Side-chain replacements in a minibinder for a bacterial MIP18 family-like protein

The target was a bacterial MIP18 family-like domain-containing protein, and the sequence used may be just one domain of it. Its site was formed largely by loops, with some help from helices, and offered acidic side chains beside a patch of aromatic and aliphatic ones. Every structure and binding effect here was inferred by computation; none was observed experimentally.

Target sequence: MEERTKEQIWELLRKVHDPELGVNIVDLGLVYDLNWKDEHITVEMTLTTTGCPMHDMIAGGVRHVLLGELGFTSVDVNVVWEPAWQPAMMSEEAKEFLGYC

Starting binder, 89 residues: SLRRIHRRFPRLSHDPRAELLLMKSLRIVRIARRHGTSIDYVEARRMRAIVSRYSSPAMRLLRRLAEAIAAARSADDAIERMMRVLERQ

Structure prediction before any mutation:
């Protein structure tokens, strides 16, 4: 039985929120890529601005929700700044919640 | 109105996070106006507290807008107060 799927990983990531905005990082469009093999996963993601005081909290949240789940024993969080985050990357639900649409 | 505040703020700030916090703050006013209710002052004060943790010029401007919302008597009063803040920039 397959113990992990892309959908299961995405659902775990939706538990990580930006506490100031009240929106999960998947709906904010912060997660750019997922790469996993065996018990290792790398999450490529960004933040809404450089020097965001939430940087370590959000990255730590990603490690927390994945480590020990779905057989993962190693989690790398790779914060990138290209492409730069923009509001268009948010889901329609997040845009509505924040008043973009 | 609220649309004018949104458009003018990004040109003044150039800070995407400040823009997100602005939109969340403006939502407080939109809800009050849509429902014909008073402003949710608990949430307005929470947003002011969040913004006050930052010190950039964009966040200082946003703090003044959040203060305008928290001090307003109604949604329309909040909009008027916020427009006055932006006019002094």
């Amino acid at each position: 039985m397959e113990e992990r799927t892309k959908e299961q990983i995405w659902e775990l990531l939706r538990k990580v929120h930006d506490p100031e905005l009240g929106v999960n990082i998947v709906d904010l469009g912060l997660v750019y890529d997922l790469n996993w093999k065996d018990e290792h996963i790398t999450v490529e993601m960004t933040l809404t601005t450089t020097g965001c005081p939430m940087h370590d909290m959000i990255a730590g949240g990603v490690r927390h929700v994945l480590l020990g789940e779905l057989g993962f024993t190693s989690v790398d969080v790779n914060v990138v700044w290209e492409p730069a985050w923009q509001p268009a990357m948010m889901s329609e639900e997040a845009k509505e919640f924040l008043g973009y649409c | 109105s609220l649309r004018r505040i949104h458009r003018r703020f990004p040109r003044l700030s150039h800070d995407p996070r400040a823009e997100l916090l602005l939109m969340k703050s403006l939502r407080i006013v939109r809800i009050a106006r849509r429902h014909g209710t008073s402003i949710d002052y608990v949430e307005a004060r929470r947003m002011r507290a969040i913004v006050s943790r930052y010190s950039s010029p964009a966040m200082r401007l946003l703090r003044r807008l959040a203060e305008a919302i928290a001090a307003a008597r109604s949604a329309d009063d909040a909009i008027e107060r916020m427009m006055r803040v932006l006019e002094r920039q």

The binder initially presented its second helix to the site, supported by its third helix and the following loop. On the target, these reached Asp18, Glu20, Leu21, Trp85, Met90, Phe97 and Tyr100, among others. A script chose the replacements, and each design was compared with the best so far, which I call the working design.

With E19H/L20I/K24M/R53N, the binder's predicted affinity fell sharply, and no reliable binding arrangement emerged. In the second helix, Glu19 had hydrogen-bonded to target Tyr100, Leu20 had nestled among hydrophobic groups, and Lys24 had rested against target Glu20 and Leu21. Arg53, in the third helix, had formed a salt bridge with target Glu20. Removing two positive charges beside that acid was plausibly costly, but no single replacement could be blamed.

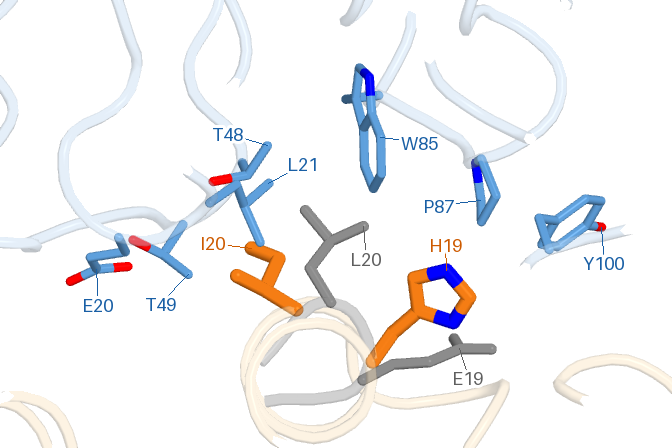
L20I and E19H near target Leu21, Trp85 and Tyr100, with old side chains gray, new ones orange and target residues blue. In every panel, a dashed line is a polar contact in that particular model; a bond that most other predictions lack is treated as absent in the text.

If I had to sum up the prediction for H6Y/R17T, it would be much worse, with no dependable pose. His6, in the first helix, had only grazed target Tyr100. Arg17, in the second, had made salt bridges to target Asp18 and Glu20, hydrogen-bonded to Thr48 and leaned on Thr49 and Cys52. Short, neutral threonine cannot bridge those acids, making it the likelier culprit.

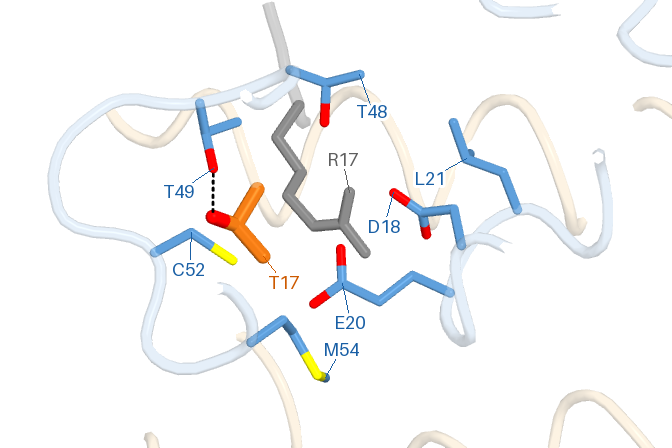
R17T beside target Asp18, Glu20 and Thr48.

Should the binder carry K24I/Y54H, its affinity was expected to drop steeply. The complex could not be modelled with confidence. Tyr54, in the loop after the third helix, had hydrogen-bonded to target Glu20 and lain against it and Pro53. Histidine has less reach, and isoleucine lacks the charge of Lys24, so either might have weakened the hold around Glu20.

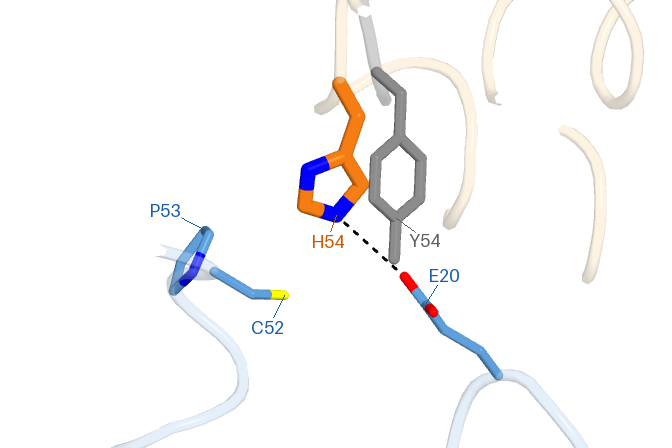
Y54H beside target Glu20, Cys52 and Pro53.

Through D15H/H35R, predicted affinity rose, and this became the working design. Asp15, in the loop before the second helix, had just brushed target Thr49. Neither new side chain touched the target consistently, and binder Arg17 lost contact with target Cys52. Removing a negative charge near an acidic site might have helped, but the contacts did not explain the gain.

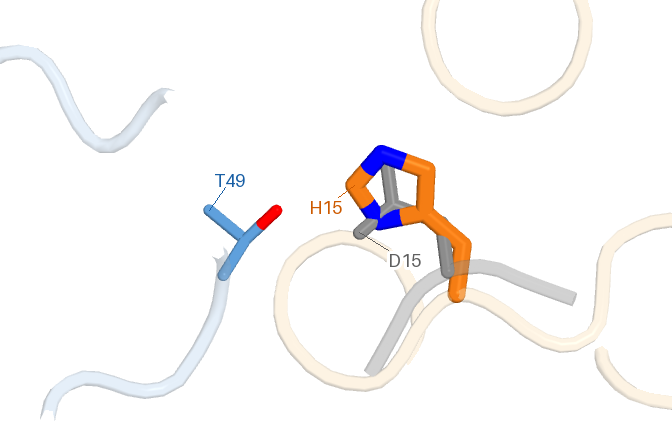
D15H near target Thr49.

My verdict on L20Q/R27Y, as predicted, was far worse, and its placement was uncertain. Binder Leu20 had fitted against target Leu21, Thr48, Trp85, Met90 and Tyr100, largely greasy surroundings for a polar glutamine. Arg27, farther along the helix, had rested on target Phe97 and hydrogen-bonded to its backbone, which tyrosine might not reproduce.

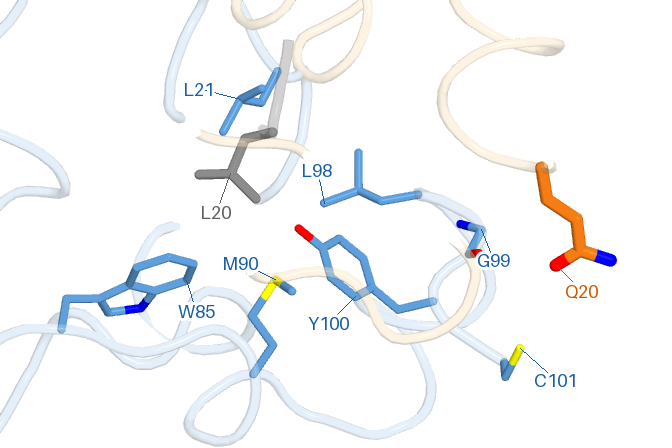
L20Q, laid onto the earlier design's pose, among target Leu21, Trp85, Met90 and Tyr100.

Given H14D/Y54R/A58G/A66L, the binder was expected to lose affinity. Arg54 formed a salt bridge with target Glu20, but tyrosine's packing on Glu20 and Pro53 disappeared, as did a hydrogen bond from binder Arg46 to the backbone of target Pro19. The other three positions made no lasting target contact, though glycine can destabilize a helix. The new salt bridge was not enough to carry this combination.

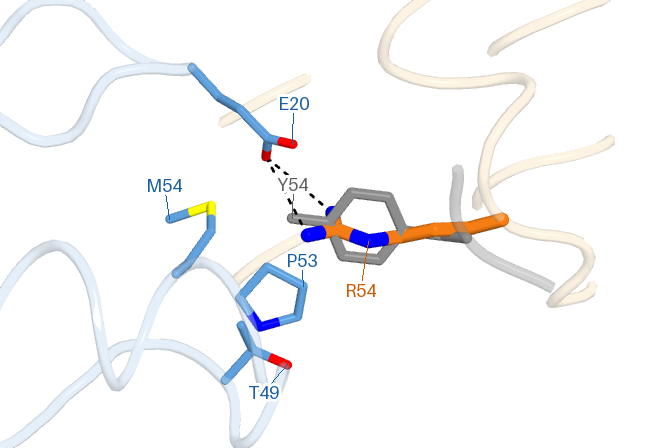
Y54R beside target Glu20 and Pro53.

Modifying the binder with H15D/R17Q lowered predicted affinity greatly and left no trustworthy pose. Asp15 merely restored the starting residue, so suspicion fell mainly on Gln17. Glutamine can donate hydrogen bonds, but has no charge to pair with target Asp18 and Glu20.

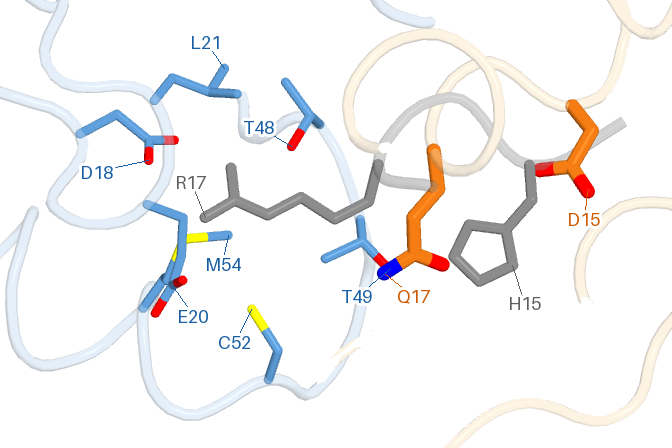
R17Q and H15D near target Asp18, Glu20 and Thr49.

In a word, the forecast for L20I/M23Y was worse. Binder Ile20 kept target Leu21, Thr48 and Trp85 and reached Leu98, but lost Met90 and Tyr100. Tyr23, one turn along, retained methionine's contact with target Tyr100 but not Gly99. Binder Lys24 gained a backbone-to-backbone hydrogen bond with target Leu98, while Arg27 stopped packing on Phe97. I inferred that shape mattered here as well as hydrophobicity.

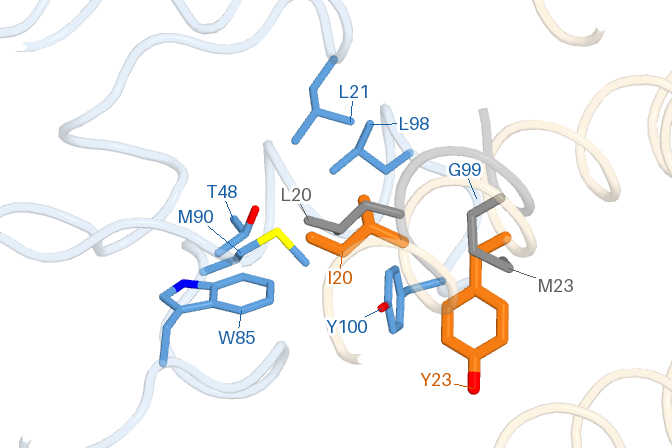
L20I and M23Y among target Trp85, Met90, Leu98 and Tyr100.

Were the binder to carry L21A/R30E, its modelled affinity would fall a long way. No convincing pose was found. In the second helix, binder Leu21 had touched the target's own Leu21, and Arg30 had skimmed target Gly99. Alanine offers less hydrophobic surface, and glutamate reversed a charge at the rim; either could have hurt.

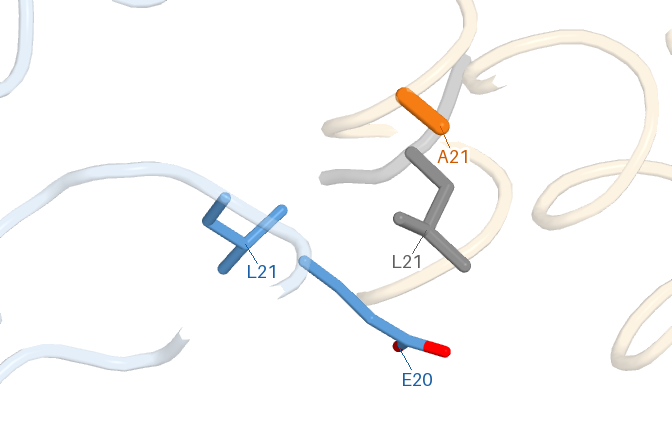
L21A beside target Glu20 and Leu21.

With S13A/R17Y, predicted affinity dropped heavily, and the binder's position was unresolved. Ser13, at the end of the first helix, had made no stable target contact. The more obvious loss was Arg17's charge pairing with target Asp18 and Glu20, which a neutral ring cannot supply.

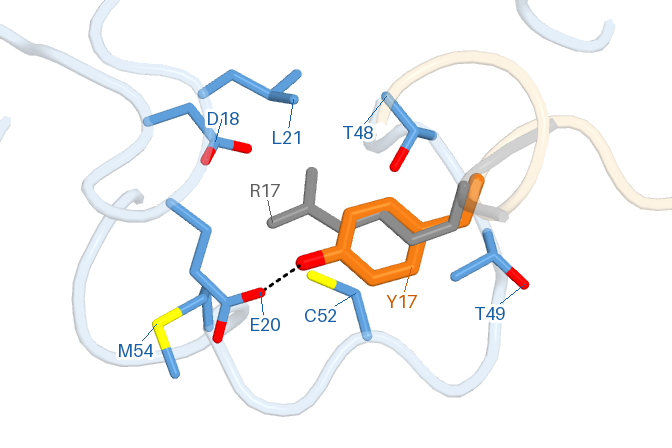
R17Y beside target Asp18, Glu20 and Thr48.

Summed up, the prediction for R8L/L62A was better, and it became the working design. These positions, in the first and fourth helices, had no persistent target contact before or after. An effect on the binder's own fold was possible, but the interface offered no explanation.

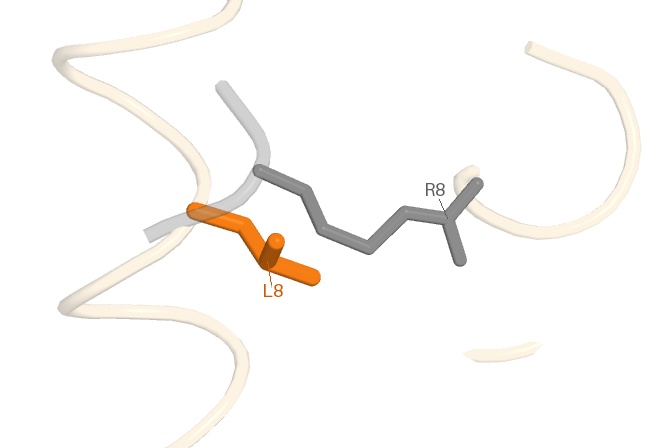
R8L, with no target residue close enough to be drawn.

Should the binder take L8R/R17Y/A32P/A70L, a large loss of affinity was expected, and no pose was credible. Besides undoing the leucine at position 8, this put a helix-breaking proline in the second helix and a bulkier residue in the fourth, all away from the contacts. It also removed Arg17, which by now touched target Leu21 as well as bridging the acids.

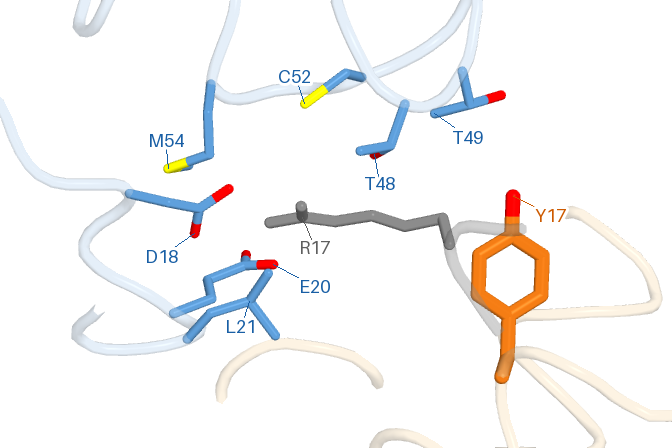
R17Y, laid onto the earlier design's pose, near target Asp18, Glu20 and Leu21.

It was through A66V/D76E that the binder changed next, and its computed affinity rose, so both replacements were kept. Neither position, in the fourth and fifth helices, engaged the target. Binder Lys24 gained a hydrogen bond to the backbone of target Leu21, though why remained unclear.

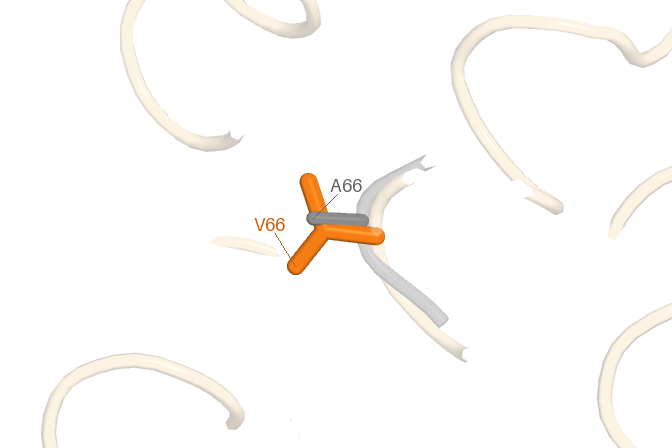
A66V, with no target residue near enough to be drawn.

My summary of the prediction for H6R/R17Y/I31K/V42R was much worse. Binder Tyr17 hydrogen-bonded to target Glu20 and lay against Leu21, Thr48 and Thr49, but the salt bridges were gone. Arg6 hydrogen-bonded to the backbone of target Gly99, while Lys31 and Arg42 made no regular contact. Binder Pro16 shifted from target Trp85 to Pro87, Leu20 traded Thr48 for Leu98, and Lys24 lost its new hydrogen bond. Tyrosine apparently fitted the space without replacing the charge.

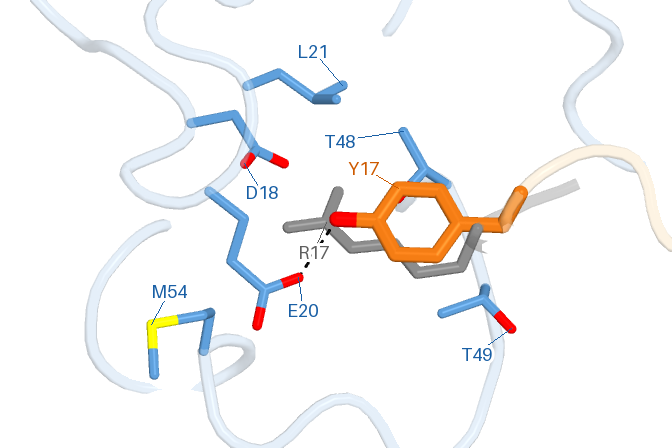
R17Y among target Asp18, Glu20, Leu21 and Thr49.

Carrying L21H/M47H, the binder was expected to bind far more weakly, with no well-defined pose. By this stage binder Leu21 only brushed target Glu20 and Leu21, and Met47, in the third helix, only grazed Glu20. Such light contacts did not explain so large a loss, although polar rings might have disturbed packing between the binder's helices.

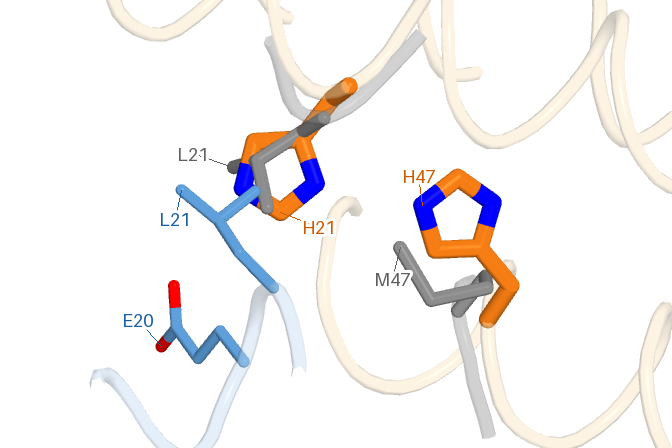
L21H and M47H beside target Glu20 and Leu21.

With H6S/R27F, predicted affinity fell. Binder Ser6 lost histidine's faint contact with target Tyr100. Phe27 scarcely reached target Glu96 and Phe97, and its ring could not donate arginine's hydrogen bond to the Phe97 backbone. That suggested an aromatic neighbour alone was no reason to favor an aromatic side chain.

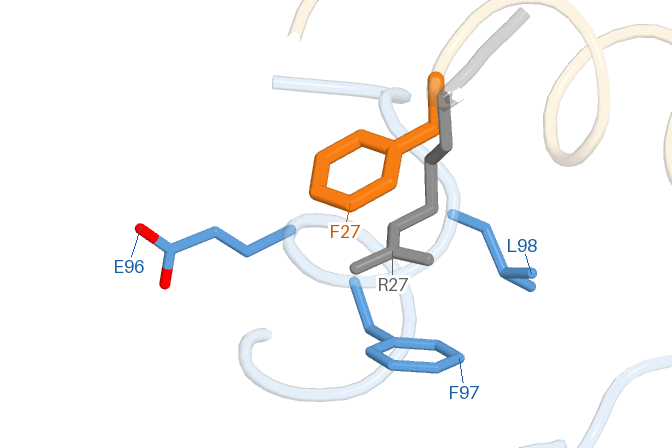
R27F near target Glu96, Phe97 and Leu98.

If I had to sum up P10V/L26M/I31L/A49D, the prediction was far better, and it became the working design. None of these positions, spread over the first three helices, held a steady contact with the target. Binder Lys24 gained packing on target Phe97 and lost its hydrogen bond to the Leu21 backbone. Replacing a helical proline might have steadied the fold, but the contacts did not account for the size of the gain, and no replacement was tested alone.

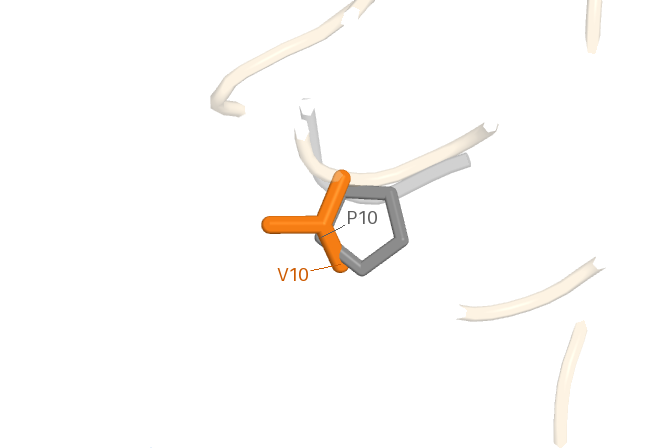
P10V, with no target residue close enough to be drawn.

Should the binder bear R17Y/R46Q, its affinity was predicted to fall sharply. Binder Tyr17 again hydrogen-bonded to target Glu20 without the salt bridges, and Gln46, in the third helix, lost arginine's slight contact with target Pro19 and Glu20. Binder Met23 also came off target Gly99, and Lys24 and Arg27 no longer packed on Phe97, suggesting that the disturbance spread along the helix.

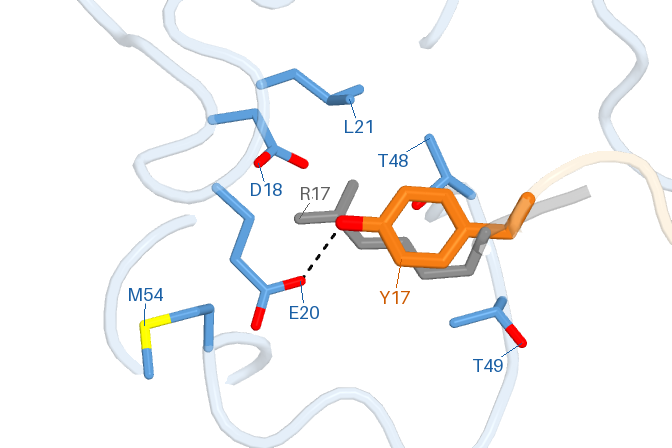
R17Y near target Asp18, Glu20, Thr48 and Thr49.

Through R17Q/E19K/L21S/R46K, modelled affinity fell greatly, and no reliable complex was obtained. Gln17 removed the charge facing target Asp18 and Glu20, while Lys19 replaced the acid that had hydrogen-bonded to target Tyr100. Binder Leu21 and Arg46 had been only marginal contacts. The individual effects could not be separated.

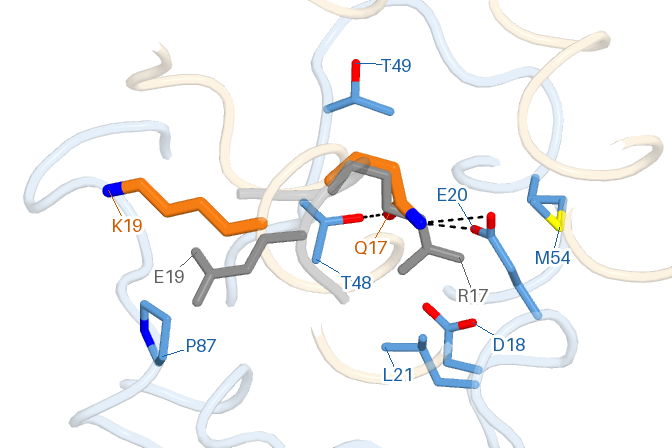
R17Q and E19K near target Asp18, Glu20 and Pro87.

The best design overall was the one completed by P10V/L26M/I31L/A49D, which also carried D15H/H35R, R8L/L62A and A66V/D76E. It was predicted to bind far better than the start, with a confidently modelled interface.

Final sequence: SLRRIHRLFVRLSHHPRAELLLMKSMRIVRLARRRGTSIDYVEARRMRDIVSRYSSPAMRLARRLVEAIAAARSAEDAIERMMRVLERQ

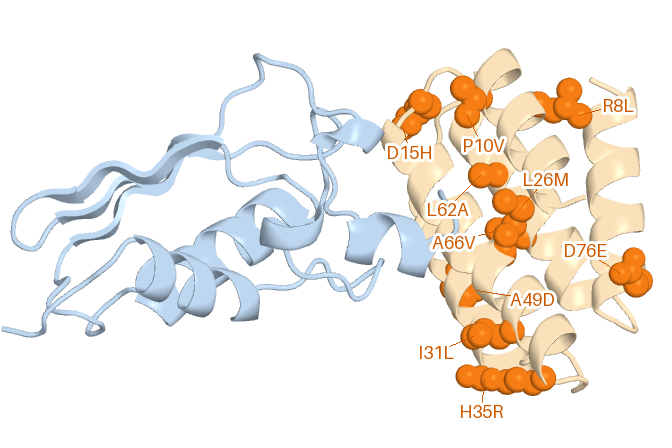
The whole final complex, with the target pale blue, the binder pale orange and side chains that differ from the start as orange spheres.

For this target, the predictions favored a long, positive side chain at binder position 17, where arginine bridged target Asp18 and Glu20 and hydrogen-bonded to Thr48. Every design with threonine, glutamine or tyrosine there fared far worse, although each carried other replacements too. Target Glu20 was further enclosed by binder Ile50, the charge of Arg53 and the hydroxyl and ring of Tyr54, which also covered target Pro53.

On the hydrophobic patch, the predictions favored leucine at binder position 20, against target Leu21, Trp85, Met90 and Tyr100. Around it, binder Pro16 met target Trp85, Glu19 hydrogen-bonded to Tyr100, His6 rested on Tyr100, and flexible Met23 covered Gly99 and Tyr100. Long, basic side chains suited binder positions 24 and 27, with lysine lying along target Leu21, Phe97 and Leu98, and arginine reaching the Phe97 backbone.

With the caveat that replacements always came in groups, the predictions argued against neutralizing binder positions 17, 24 or 53, putting isoleucine or glutamine at 20, using small or polar residues at 21, placing aromatics at 23 or 27, and replacing Tyr54. They favored keeping the contact residues and varying the supporting scaffold, since every retained replacement lay at a position with little or no direct contact with the target.